# Designing a minibinder for a Burkholderiales DUF2195 domain-containing protein

Target sequence: MNRYAISAALLAGSAFAAHADQITFQNDLSACASITATKTSTESNVVWANTRVQLRKSIGECGCLSALATYTSSVNRGGVRQVLQEGLIDLGSGGERKLVLATDPALVANKEVRVRLACTGPL

Starting binder: MLTAEEIAEIIIEKMKELGGDKVPLVKGDVIAIFRFDPDEDYTDEEIKRKTKQLKNLLEVFSEELQ

Backbone model:
Amino acid sequence: MNRYAISAALLAGSAFAAHADQITFQNDLSACASITATKTSTESNVVWANTRVQLRKSIGECGCLSALATYTSSVNRGGVRQVLQEGLIDLGSGGERKLVLATDPALVANKEVRVRLACTGPL
Amino acid sequence: MLTAEEIAEIIIEKMKELGGDKVPLVKGDVIAIFRFDPDEDYTDEEIKRKTKQLKNLLEVFSEELQ
Repeated sequence: MNRYAISAALLAGSAFAAHADQITFQNDLSACASITATKTSTESNVVWANTRVQLRKSIGECGCLSALATYTSSVNRGGVRQVLQEGLIDLGSGGERKLVLATDPALVANKEVRVRLACTGPL
Repeated sequence: MLTAEEIAEIIIEKMKELGGDKVPLVKGDVIAIFRFDPDEDYTDEEIKRKTKQLKNLLEVFSEELQ
């Protein structure tokens, strides 16, 4: 009988994929905008972050050419930063924003997810 | 009737054919970018992962409308 194996499997199952351990923002636009995570969730194998944005001033004053900023999510995997998802976030006003962090919850399980926020490049 | 996986396969085939390397997926103010380099020699496993990524995005962007 493998009672301990069953317990280990249950712990691994309960650690599966519902949430990233934490979200850390690398905010290149911090002079203009602040962003915090309020909630993470998983829906149909997609990991989401609900965030709240507060503007101090237009991100044009931070050098952006558009109110539409770029974000990337990443994790550290074996000492290497692995990007999981890229997208855009509208910073024309403050408020709540929902971001895709990953399309495979196993990639974020028990990991710190870093979200970098930066001006969208030319394109 | 096409599944999300079949739609993802068609999109990737069109990206290879037309030479585009990104597709924005937009629903309201949520914008995710799917990247696929049409000039890279992906392995079969890499293609499978890219297809699954796009399939998973398509499923949630469709469901948020409902």

All structures and binding effects described here are computed predictions, not measurements.

## Ala32Met and Glu64Lys

Binder Ala32 grazes target Gln85, Glu86, Gly87 and Val100, while binder Glu64 has no lasting contact. True or false: these substitutions favor binding relative to the template, our best design so far?

False; predicted binding is far worse, and no reliable bound arrangement emerges. Methionine may overcrowd this strand position, though the pair leaves the cause uncertain.

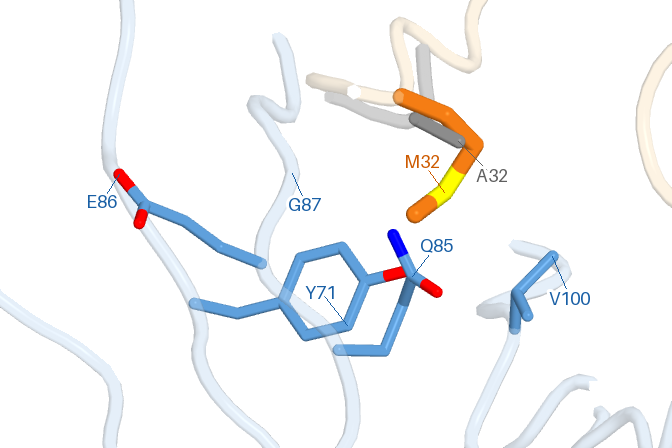
Ala32Met (old side chain gray, new orange) with target Tyr71, Gln85, Glu86, Gly87 and Val100 (blue). Dashes in these pictures mark polar contacts in a single prediction; the text goes by what most predictions agree on, which may be fewer bonds.

## Ile33Asn and Glu64Ile

Binder Ile33 hydrogen-bonds through its backbone to target Gln85 and Glu86 and rests against Glu86, Gly87 and Leu88. How does replacing it and loop residue Glu64 affect the bound state?

The modelled complex is destabilized. Asn33 keeps the hydrogen bonds but loses packing against target Gly87 and Leu88, which may outweigh a new salt bridge from binder Asp29 to target Arg97.

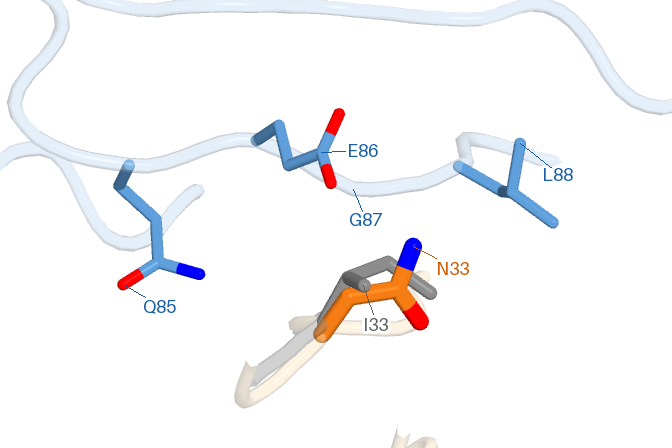
Ile33Asn with target Gln85, Glu86, Gly87 and Leu88.

## Arg35His and Glu59His

Binder Arg35 forms a salt bridge with target Glu86; binder Glu59 has no steady partner. Do histidines make a stronger or weaker candidate?

Neither, by prediction, so the template stays. The histidines make no lasting contact, but binder Lys22 now pairs with target Glu86, perhaps compensating.

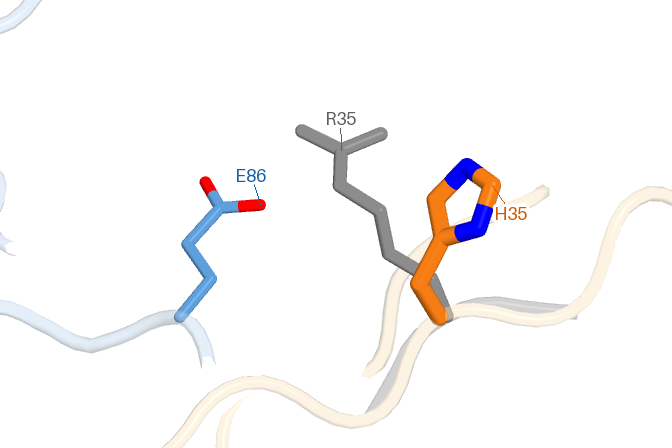
Arg35His with target Glu86.

## Ile31Tyr and Asn56Ala

Binder Ile31 meets target Leu88 through packing and backbone hydrogen bonding, and binder Asn56 hydrogen-bonds to target Thr103's backbone. Does this step hurt the grip?

Yes, predicted binding weakens. Tyr31 keeps its contacts and adds target Leu68, but Ala56 merely rests on Thr103, and binder Leu57 leaves target Val100. Either the bulky ring or the lost hydrogen bond could be responsible.

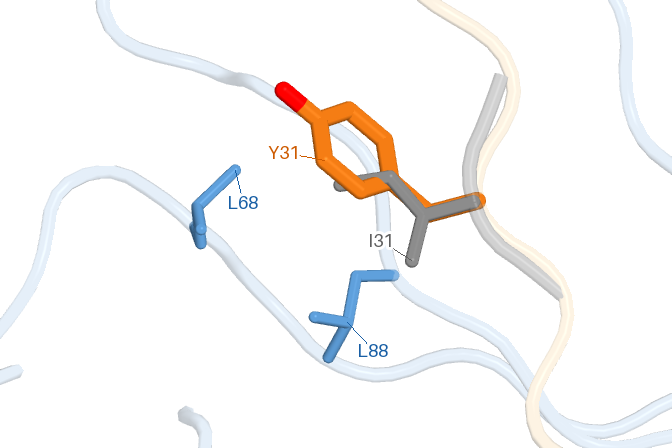
Ile31Tyr with target Leu68 and Leu88.

## Asp29Gln and Ile31Phe

Binder loop residue Asp29 brushes target Glu96, while binder Ile31 lies against target Leu88. True or false: this pair favors binding?

False; predicted binding falls sharply, with no dependable placement of the binder. An aromatic ring may again fit poorly at 31, though glutamine could contribute.

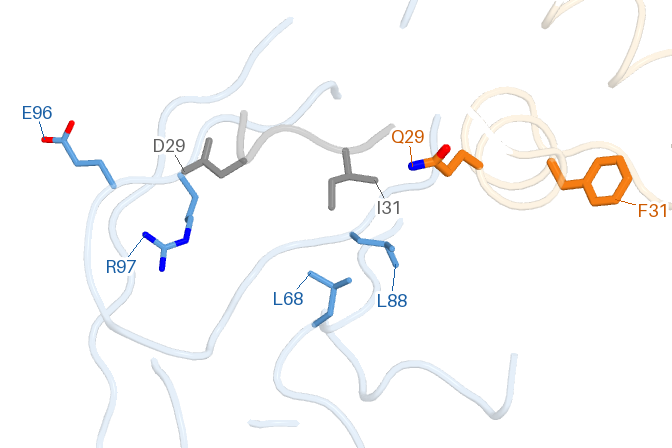
Asp29Gln and Ile31Phe overlaid on the template's pose, with target Leu68, Leu88, Glu96 and Arg97.

## Asp29Asn and Val30Ile

Beside the lightly engaged Asp29, binder Val30 leans on target Trp48. What do these substitutions do to the bound state?

Its computed stability hardly changes, and the template stays. Asn29 skims target Glu96 and Arg97, while Ile30 keeps Trp48 and adds target Lys98. Extra contact need not bring a benefit.

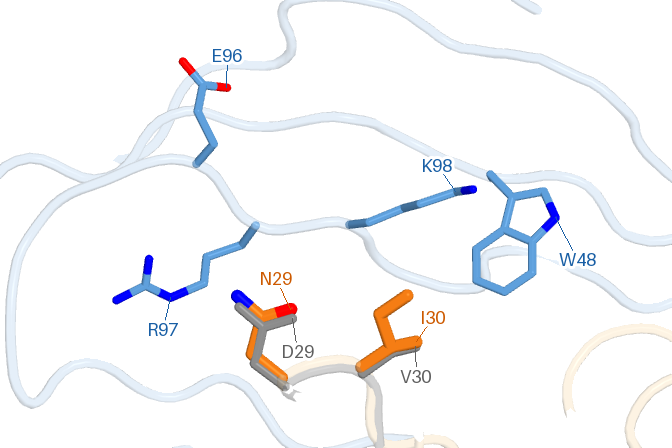
Val30Ile and Asp29Asn with target Trp48, Glu96, Arg97 and Lys98.

## Asn56Arg and Leu57Gln

On the binder's second helix, Asn56 hydrogen-bonds to target Thr103, and Leu57 nestles against target Val100 and Thr103. Is this variant a stronger or weaker candidate?

Much weaker, the prediction says, and no convincing complex forms. Polar glutamine probably suits leucine's hydrophobic site poorly, and arginine may not reproduce the hydrogen bond.

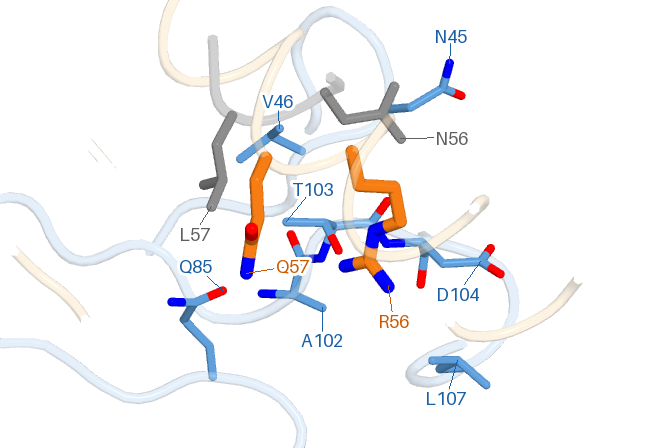
Leu57Gln and Asn56Arg overlaid on the template's pose, with target Asn45, Val46, Gln85, Ala102, Thr103, Asp104 and Leu107.

## Val30Ala and Thr51Val

Binder Val30 touches target Trp48; Thr51, on the binder's second helix, has no steady target contact. Does this step hurt the grip?

No, predicted binding improves greatly, and this becomes the template. Ala30 still touches Trp48, and Val51 remains unengaged. Alanine might let the strand settle better, or valine might help the binder's fold. Since the larger isoleucine was tolerated at 30, size alone is an incomplete explanation.

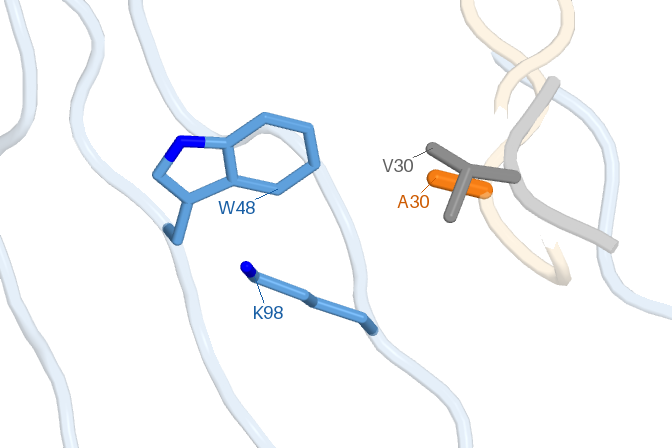
Val30Ala with target Trp48 and Lys98.

## Glu59Lys and Ser62Val

In this template, binder Glu59 grazes target Ser44, while binder loop residue Ser62 lacks a partner. True or false: these substitutions favor binding?

True, by prediction, and both join the template. Neither new residue steadily touches the target, so contacts do not explain the gain. The charge reversal might suit the region around target Glu43.

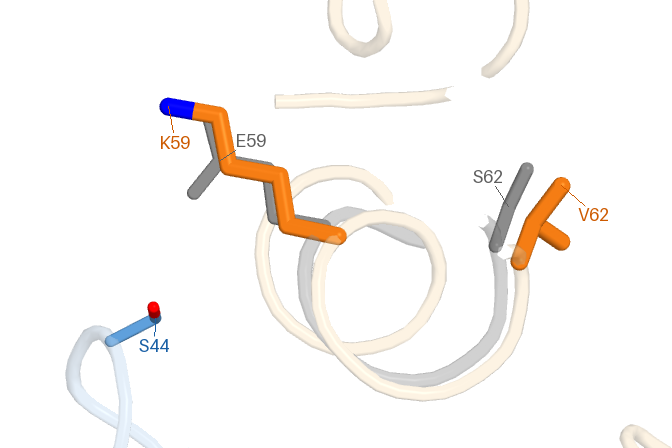
Glu59Lys and Ser62Val with target Ser44.

## Glu9Lys and Asp29Asn

Binder Asp29 now rests on target Arg97 and hydrogen-bonds to target Lys98's backbone; binder Glu9 is unengaged. How does the bound state respond?

It is essentially unaltered in the model, so the template stays. Lys9 finds no partner. Asn29 keeps those contacts and adds a hydrogen bond to target Glu96's backbone, plausibly because its amide can donate one.

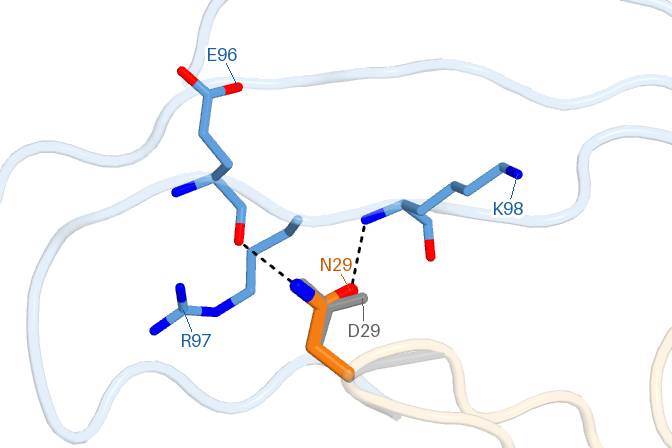
Asp29Asn with target Glu96, Arg97 and Lys98.

## Asp29Asn and Lys52Arg

Binder Asp29 again starts against target Arg97 and Lys98, and binder Lys52 has no lasting contact. Is this candidate stronger or weaker?

Neither; it is predicted to be equivalent and is not kept. Asn29 again bonds to target Glu96, binder Ala30 reaches target Lys98, and Arg52 stays free. The added hydrogen bond may simply replace one with water.

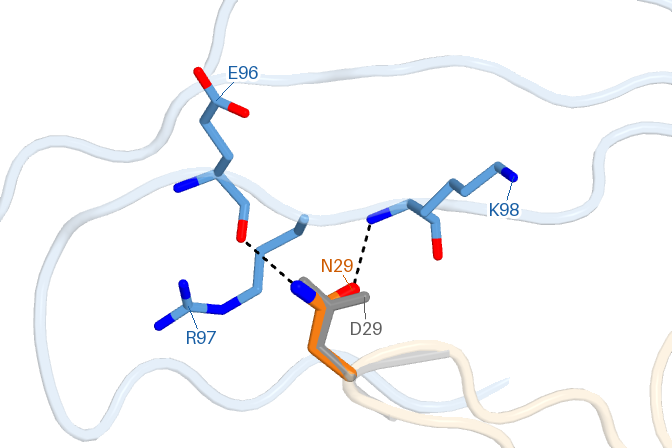
Asp29Asn beside target Glu96, Arg97 and Lys98.

## Glu9Lys and Glu13Lys

Neither glutamate, both on the binder's first helix, steadily touches the target. Does reversing their charges hurt the grip?

No, binding is expected to hold steady, and the template stays. The lysines also lack partners and are probably too distant to matter.

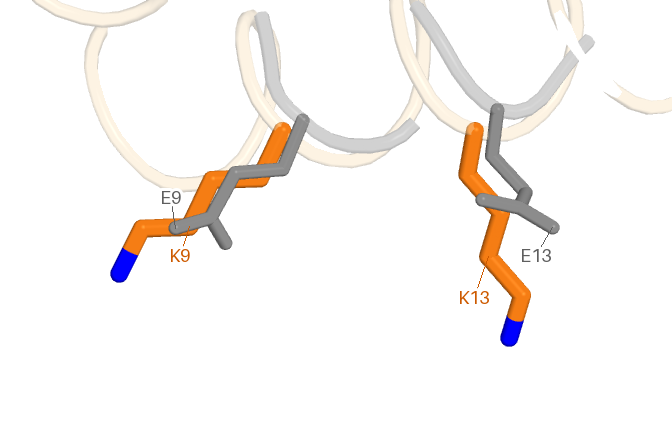
Glu9Lys and Glu13Lys, with no target residue close enough to draw.

## Asp29Glu and Ile31Leu

Binder Asp29 engages target Arg97 and Lys98, and binder Ile31 pairs with target Leu88. True or false: these conservative substitutions favor binding?

False; predicted binding is far poorer, with no trustworthy docked structure. Leucine lacks isoleucine's strand-favoring branch near the backbone, and glutamate may be too long for the loop's contacts. Either could explain the loss.

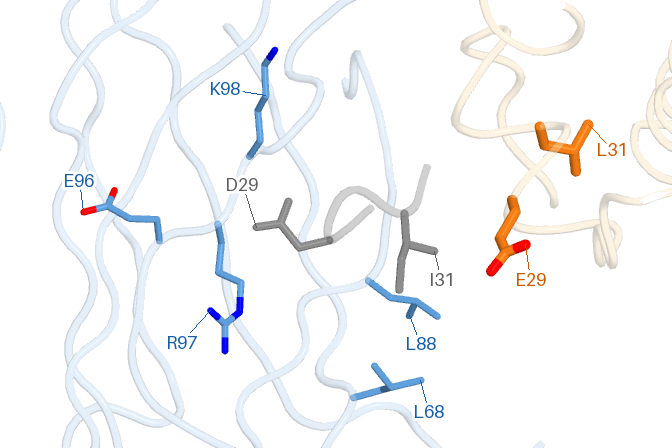
Asp29Glu and Ile31Leu overlaid on the template's pose, with target Leu68, Leu88, Glu96, Arg97 and Lys98.

## Glu13Lys and Pro24Ile

Binder Glu13 and first-strand Pro24 have no steady target partners. How would you describe this step's impact on the bound state?

The computed complex is about as stable, and the template stays. Neither replacement engages the target, which probably explains the indifference.

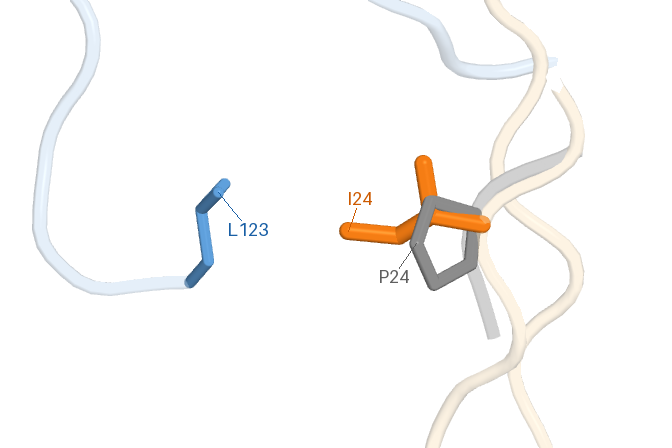
Pro24Ile with target Leu123.

## Ala32Leu and Phe61Asp

Binder Ala32 skims target Gln85, Glu86, Gly87 and Val100, while binder Phe61 presses against target Trp48 and Val100. Is the variant stronger or weaker?

Far weaker in prediction, without a credible binding arrangement. Leucine may crowd position 32, as suspected for methionine, while aspartate would put a charge against a hydrophobic patch.

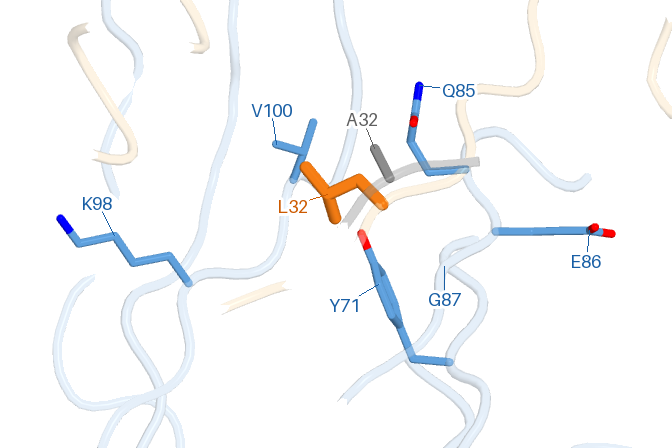
Ala32Leu with target Tyr71, Gln85, Glu86, Gly87, Lys98 and Val100.

## Glu40Tyr and Glu64Asp

Both glutamates lie in binder loops without lasting target contact. Does replacing them hurt the grip?

No, predicted binding holds level, and the template stays. The new residues also remain unengaged, so they presumably contribute little.

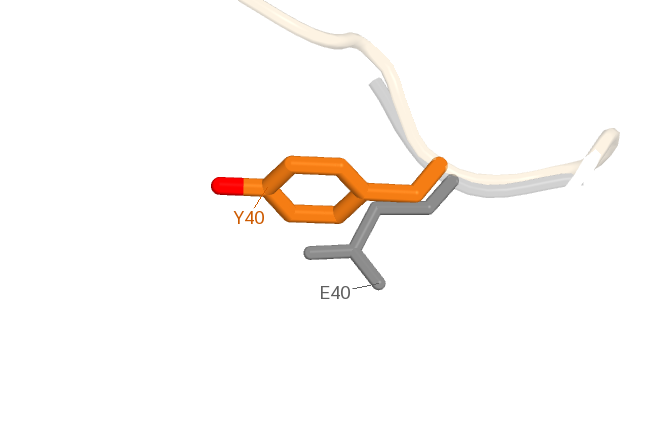
Glu40Tyr, with no target residue close enough to draw.

## Val30Ala, Thr51Val, Glu59Lys and Ser62Val together

The best design carries these substitutions and is predicted to bind far better than the start, with a confidently modelled interface.

Final binder: MLTAEEIAEIIIEKMKELGGDKVPLVKGDAIAIFRFDPDEDYTDEEIKRKVKQLKNLLKVFVEELQ

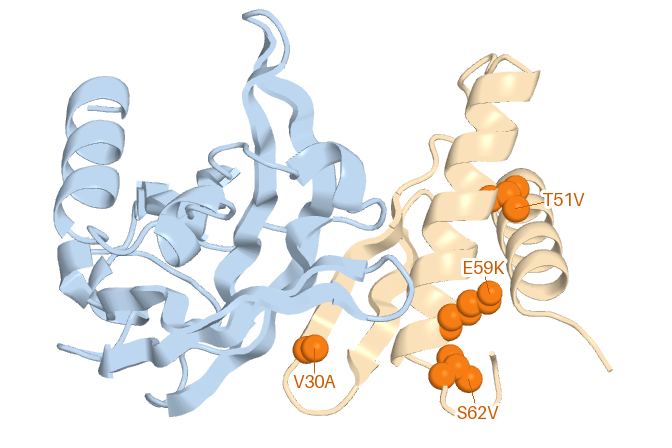
The final complex, with the target pale blue, the binder pale orange and side chains changed from the start as orange spheres.

So what does this target want? The predictions favor a binder strand whose Ile31 and Ile33 pair backbones with target Leu88 and Glu86, with a small alanine at 32 and Ala30 against target Trp48. They also favor a hydrophobic helix face, where binder Leu57, Val60 and Phe61 cover target Val46, Trp48 and Val100, while binder Gln53 and hydrogen-bonding Asn56 meet target Thr103.

At the edges, binder position 29 accepts aspartate or asparagine, and Arg35 supplies an apparently replaceable salt bridge to target Glu86. Binder Val51, Lys59 and Val62 accompany the gains without steady contacts.

The predictions discourage enlarging binder position 32, lengthening 29, replacing Ile31 or Asn56, and putting polar or charged groups at 33, 57 or 61. Because every substitution comes paired with another, each of these preferences remains an inference.